The target was the nicotinamide-nucleotide amidohydrolase PncC from Shigella flexneri: MTDSELMQLSEQVGQALKARGATVTTAESCTGGWVAKVITDIAGSSAWFERGFVTYSNEAKAQMIGVREETLAQHGAVSEPVVVEMAIGALKAARADYAVSISGIAGPDGGSEEKPVGTVWFAFATARGEGITWRECFSGDRDAVRRQATAYALQTLWQQFLQNT

The starting binder was a nanobody, numbered here sequentially along its chain: QVQLVETGGGLVQPGGSLRLSCTASGFTVDYANMNWVRQAPGKGLEWLSGINFADGKTYYADSVKGRFTISRDNAKNTLYLQMNSLQPDDTAVYFCAKSPPFSSRPGDLGALDIWGQGTQVTVSS

Predicted starting complex, target first:
């Protein structure tokens, strides 16, 4: 997805959030703040995005948004249980209506047979206690993986929670 | 290690009150949907009450609505059940249980993944 397409998607997400009077927060690891950057590219986005969390280390996940050290030790940072705790932690810390969490292996190193380079986990949570998780394996270099993960986070938020429902 | 421990059970006369406590370890109580369930002698499990992890909204079975109150103290990592106007039919083992945050509607016993050992409540004159 190009930068122009990301900006169009971000505007669509922002308009849907604004129409609901709702806010979104983010808990980003491998994307490094790129989701938050794309959200805030839209003028007036402070109306639906107050804060995001860049939890780039296990310690930051625990200290900033309450991910349990035991969950990180048992499952690793790139896992369903960890992204669930990241999303819930961000939701509570930001007092937001929606949260998106992203944790993955952008490369070029850090992959394994079980979790190859390009593996990214997502969680999406709402203030009403709804949520979903997704796992994707993106292709390309580090920049391509991070860009695809950013696009996927915003596209899934819109499709699953904001579009016509 | 994920664990739930119930306390506060005992013998009480009809019309009396008890407050049950459930202390969690290995997870944070407001990161999970928390529930109270009971099992009367010779009966199946009966879901009583739940509290939503996100907004703290509370839910009750019709059999206890108005008499029982679920609450939590996040600082103490503890779930409570205040039980008022107890009757002999409330005699049971009371369990604290959790479900994963995204997994279930209130009252879905099949979604409960971690249970305490239970505490006995006996209502008798």
């Amino acid at each position: 997805m190009t930068d122009s397409e990301l900006m169009q998607l971000s505007e669509q997400v922002g308009q849907a959030l604004k129409a609901r009077g709702a806010t979104v927060t983010t808990a980003e690891s491998c994307t490094g703040g790129w989701v938050a950057k794309v959200i805030t590219d839209i003028a007036g986005s402070s109306a639906w995005f107050e804060r995001g969390f860049v939890t780039y280390s296990n310690e930051a996940k625990a200290q900033m948004i309450g991910v349990r050290e035991e969950t990180l030790a048992q499952h690793g940072a790139v896992s369903e249980p960890v992204v669930v705790e990241m999303a819930i932690g961000a939701l509570k810390a930001a007092r937001a209506d929606y949260a998106v969490s992203i944790s993955g292996i952008a490369g070029p190193d850090g992959g394994s047979e079980e979790k190859p380079v390009g593996t990214v986990w997502f969680a999406f949570a709402t203030a009403r206690g709804e949520g979903i998780t997704w796992r994707e394996c993106f292709s390309g270099d580090r920049d391509a993986v991070r860009r695809q993960a950013t696009a996927y986070a915003l596209q899934t938020l819109w499709q699953q929670f904001l579009q016509n429902t | 290690q994920v664990q739930l421990v119930e306390t506060g059970g005992g013998l009480v006369q009809p019309g009396g009150s008890l407050r049950l406590s459930c202390t969690a370890s290995g997870f944070t109580v407001d990161y999970a949907n928390m529930n109270w369930v009971r099992q009367a002698p010779g009966k199946g499990l009966e879901w009583l009450s739940g509290i939503n992890f996100a907004d703290g909204k509370t839910y009750y079975a019709d059999s206890v609505k108005g008499r029982f109150t679920i609450s939590r103290d996040n600082a103490k990592n503890t779930l409570y059940l205040q039980m008022n106007s107890l009757q002999p039919d409330d005699t049971a083992v009371y369990f604290c249980a959790k479900s994963p945050p995204f997994s279930s509607r209130p009252g879905d016993l099949g979604a409960l993944d971690i249970w305490g050992q239970g505490t006995q409540v006996t209502v008798s004159s």

All structures and binding outcomes below were computed, not measured.

In round 1, the predicted interaction between the target and the Phe53Tyr variant benefited. In the binder's CDR2 loop, Phe53 had rested against target Ile88 and Gly129 and made a backbone hydrogen bond to target Lys92. Tyrosine kept the aromatic ring and added a hydroxyl, but its contacts were the same, so they did not explain the gain. This variant became the current lead.

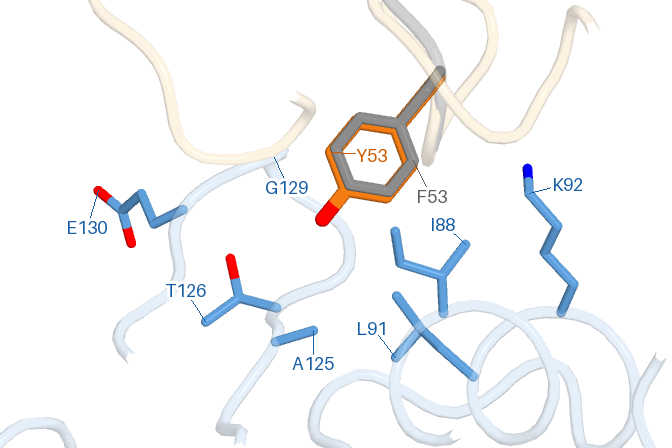
Phe53Tyr, with the old side chain in gray, the new one in orange and target residues, including Ile88, Lys92 and Gly129, in blue. Each close-up shows one of several predicted models, with close polar atoms joined by dashes; the text goes by what most predictions agree on, which may be fewer bonds.

Round 2 tested Gly26Ile in CDR1 with Pro101Val in CDR3, and the computed verdict was a loss. Gly26 had made a backbone hydrogen bond to target Arg68, which isoleucine only brushed, while position 101 traded target Ile88 for Val84. New hydrogen bonds from binder Ser25 and Tyr53 did not compensate. Glycine and proline both shape loops, so either replacement may have been costly.

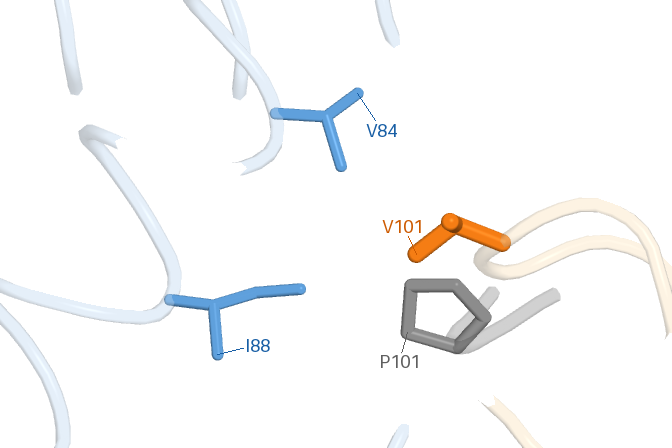
Pro101Val beside target Val84 and Ile88.

In round 3, predicted binding under Phe102Ile was severely impaired. The CDR3 phenylalanine had lain across target helix residues Val84 and Ile88 and strand residues Ala125, Glu130, Gly131 and Ile132. With isoleucine, the binder could not be placed reliably. Hydrophobicity alone seemed insufficient, perhaps because spanning helix and strands took a broad, flat ring.

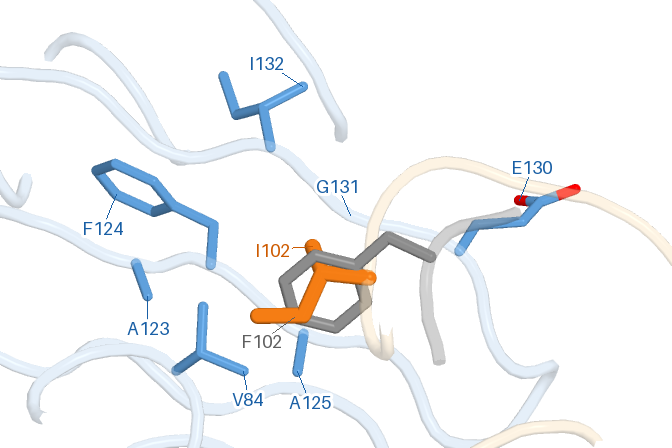
Phe102Ile among target Val84, Ala125, Gly131 and Ile132.

Round 4 brought Thr28Asp and Asp55Gly, and the modelled interaction was greatly reinforced. In CDR1, Thr28 had only grazed target Arg68, whereas the negatively charged aspartate formed a salt bridge with it. In CDR2, glycine gave up Asp55's faint touch on target Ala127 and Arg128. Binder Tyr53 also gained packing against target Ala125 and a hydrogen bond to the Glu130 backbone, and binder Pro101 reached target Val84. The charge pair, a more flexible CDR2 or both could have been responsible. Both mutations entered the current lead.

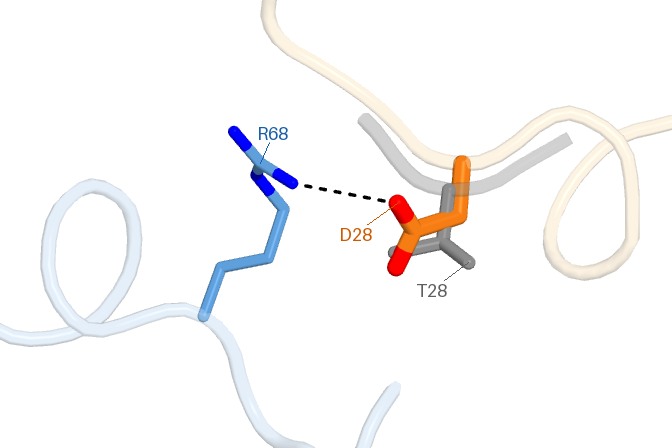
Thr28Asp beside target Arg68.

In round 5, the predicted grip of the Tyr53Arg variant loosened. Arginine retained contact with target Ile88, Gly129 and Thr126 but lost tyrosine's packing against Ala125 and its bond to the Glu130 backbone. New salt bridges appeared elsewhere, yet binder Gly26 and Tyr31 lost their hydrogen bonds to the target. A flexible, charged chain probably fitted this largely nonpolar patch less well than a ring.

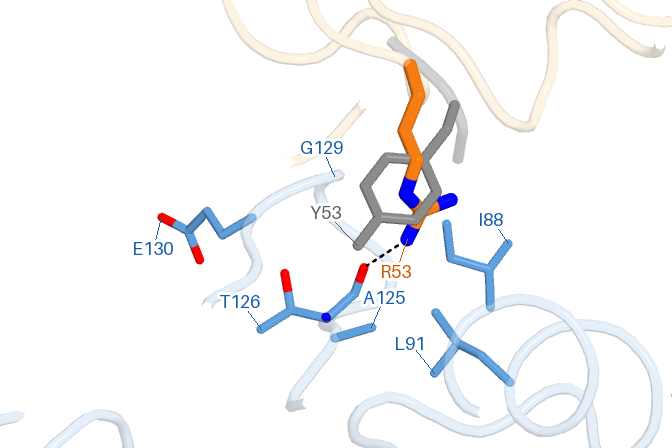
Tyr53Arg among target Ile88, Ala125, Thr126 and Glu130.

Carrying Asp28Asn and Tyr53Phe in round 6, the nanobody was expected to bind about as well as the current lead. Asparagine replaced the salt bridge with hydrogen bonds to target Arg68 and the Gly66 backbone. Phenylalanine lost tyrosine's bonds to the target backbone at Thr126 and Glu130, but kept the ring packing and gained a backbone bond to target Lys92. These and other exchanges may have cancelled out, and neither mutation was kept.

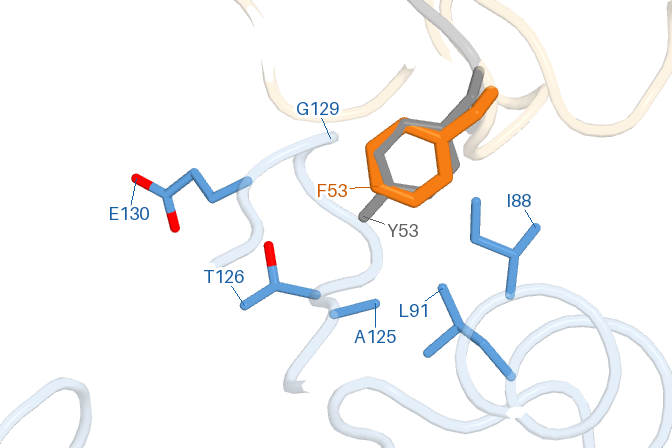
Tyr53Phe among target Ile88, Ala125, Thr126 and Glu130.

In round 7, with Asp30Glu and Gly110Asp, the predicted interaction suffered. Binder Asp30 had leaned on target Lys92, and the longer glutamate added a salt bridge to it. Position 110 in CDR3 had no lasting target contact before or after. However, binder Tyr31 lost its bond to target Ile65, Tyr53 left target Ala125, and binder Lys57 approached the similarly charged target Arg128. Those changes may have outweighed the new charge pair.

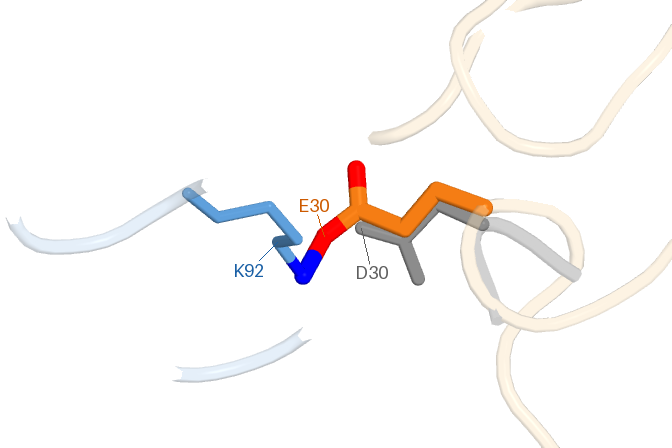
Asp30Glu beside target Lys92.

Round 8 tested Tyr31His with Tyr53Lys, and the computed verdict was a heavy loss. In CDR1, Tyr31 had covered target helix residues Glu85, Ile88, Gly89 and Lys92 while hydrogen bonding to the Ile65 backbone. Tyr53 had spanned target Ile88, Ala125 and Gly129. No trustworthy arrangement emerged for the variant, plausibly because two large packing surfaces changed at once.

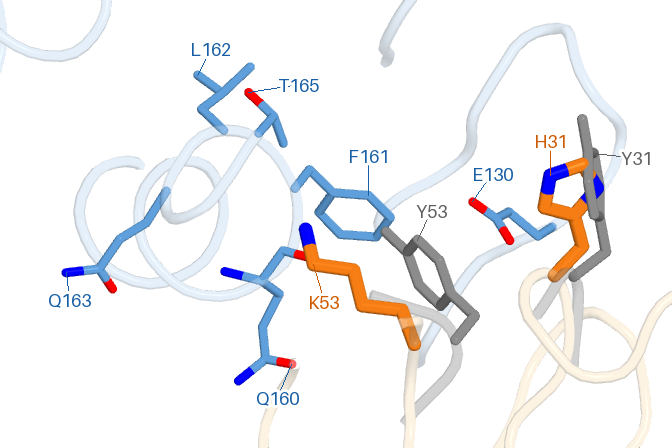
Tyr53Lys and Tyr31His, with the old binder overlaid on the new pose and target Glu130, Phe161 and Leu162 among the residues drawn.

In round 9, modelled binding under Tyr53Arg and Ala54Tyr was badly impaired. The small Ala54 had sat against target loop residue Ala127, next to the patch covered by binder Tyr53. The new complex was too uncertain to interpret. Since Tyr53Arg alone had cost less, the bulky tyrosine at 54 probably added harm, perhaps by crowding the loop.

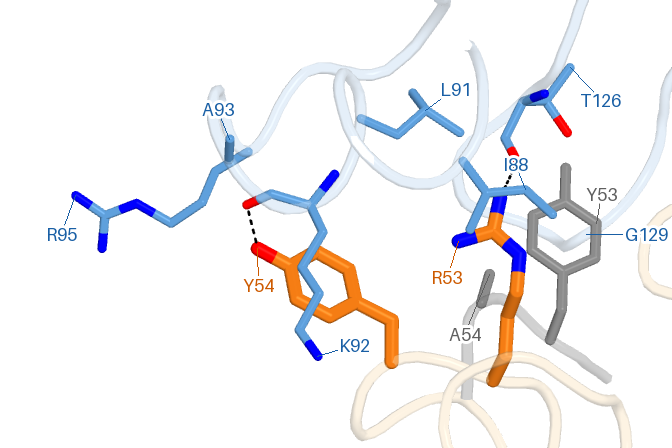
Tyr53Arg and Ala54Tyr with target Ile88, Lys92, Thr126 and Gly129.

In round 10, Gly26Trp slightly undermined the predicted interaction. Tryptophan preserved the backbone bond to target Arg68 and added packing against Glu70. Meanwhile, binder Asp30, Tyr53 and Ala54 lost their packing against target Lys92, Ala125 and Ala127, respectively. Accommodating the large ring may have shifted the binder a little.

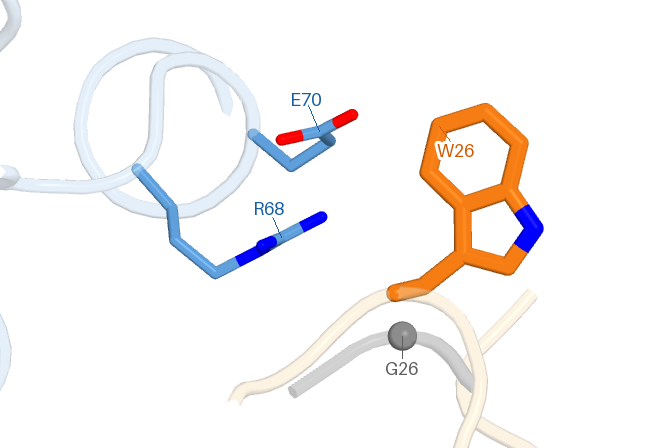
Gly26Trp beside target Arg68 and Glu70.

In round 11, with Asp28Thr and Ala54Val, the binder's computed grip loosened sharply. Threonine still touched target Arg68 but could not form the salt bridge. Valine, like alanine, met target Ala127, while binder Asp30 and Tyr53 lost their packing against target Lys92 and Ala125. The missing charge, the added bulk or both may have been to blame.

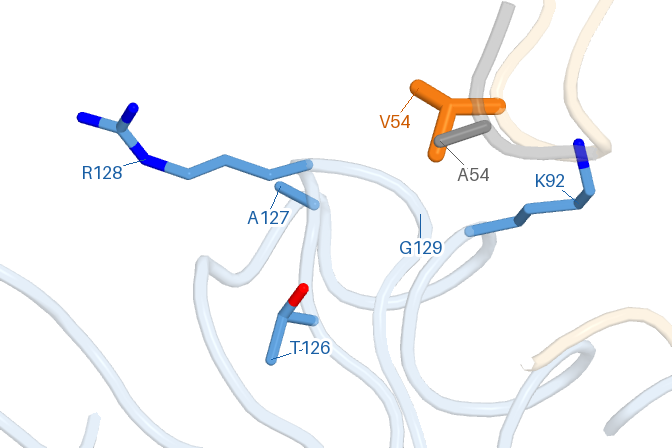
Ala54Val beside target Thr126, Ala127 and Arg128.

Carrying Tyr31Trp in round 12, the nanobody was expected to bind more weakly than the current lead. Tryptophan covered the same target helix residues and reached Gly66, but lost the hydrogen bond to the Ile65 backbone. Binder Tyr53 also lost contacts with target Ala125 and Thr126, although new hydrogen bonds formed nearby. Tyrosine's size and hydroxyl together apparently suited this site better than a larger ring.

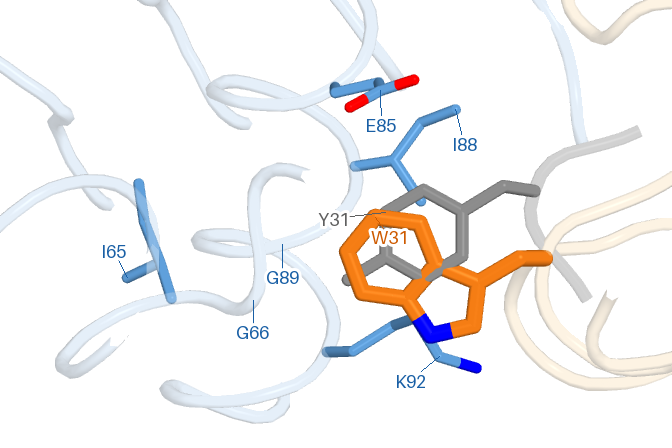
Tyr31Trp among target Ile65, Gly66, Ile88 and Lys92.

In round 13, with Asp28Gln and Tyr31Val, the modelled interaction suffered greatly. Glutamine lay against target Arg68 without a salt bridge, and of tyrosine's target partners, valine retained only Ile88. Valine was probably too short to cover the helix, though its effect could not be separated from that of glutamine.

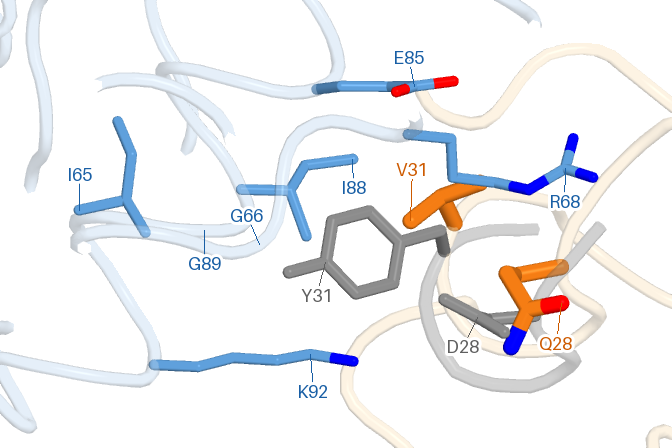
Tyr31Val and Asp28Gln with target Ile65, Arg68, Ile88 and Lys92.

Round 14 tested Tyr53Phe with Ser103Gly, and the computed verdict was a gain. Phenylalanine again exchanged bonds to the target backbone at Thr126 and Glu130 for packing against Glu130 and a backbone bond to Lys92. In CDR3, Ser103 had made no stable contact, and glycine just brushed target Gly131. Glycine may have helped neighbouring Phe102 settle, which would fit the absence of a gain from Phe53 earlier, but it was never tested alone. Both mutations joined the current lead.

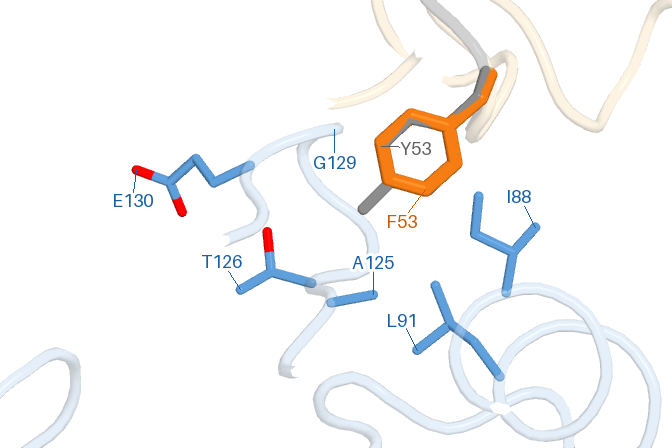
Tyr53Phe with target Ile88, Ala125, Gly129 and Glu130.

In round 15, predicted binding under Asp30Leu and Phe102Leu was severely impaired. Asp30 had held target Lys92 through packing and a backbone hydrogen bond, and Phe102 had stretched from target Val84 and Ile88 to Ile132 and Thr133. The variant had no dependable placement. This echoed the earlier loss of the ring at 102, although Asp30Leu may also have contributed.

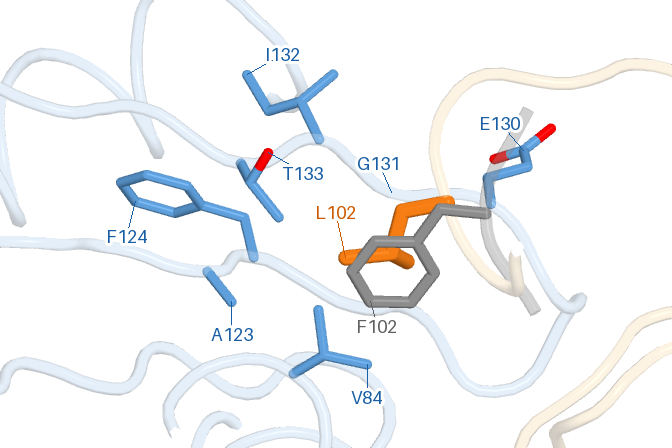
Phe102Leu among target Val84, Gly131, Ile132 and Thr133.

The best design came from round 14 and was predicted to bind far better than the start. It carried Thr28Asp, Asp55Gly and Ser103Gly, with position 53 back at phenylalanine: QVQLVETGGGLVQPGGSLRLSCTASGFDVDYANMNWVRQAPGKGLEWLSGINFAGGKTYYADSVKGRFTISRDNAKNTLYLQMNSLQPDDTAVYFCAKSPPFGSRPGDLGALDIWGQGTQVTVSS

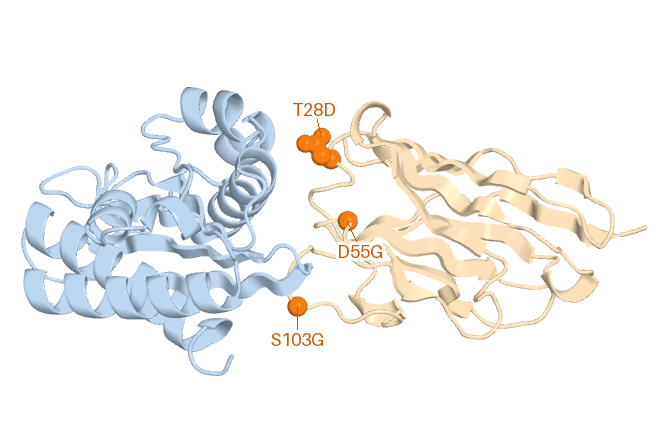
The final complex, with the target in pale blue, the binder in pale orange and side chains differing from the start as orange spheres.

Overall, the predictions favored a binder that gathered aromatic rings around target Ile88: tyrosine at 31 to cover the helix and bond to the Ile65 backbone, phenylalanine or tyrosine at 53, and phenylalanine at 102 to span helix and strands. Around these, they favored small residues at binder positions 26 and 54, Pro101 against target Ile88, and Asp30 against target Lys92. Asp28, Gly55 and Gly103 arrived in favorable pairs, so their individual worth remained uncertain, and Asp28's salt bridge to target Arg68 was absent from the final model.

The predictions argued against aliphatic replacements at 102, positive charge at 53, replacing Tyr31, and probably extra bulk at 26 or 54. An added salt bridge or packing contact did not pay when the contacts of the central rings weakened alongside it.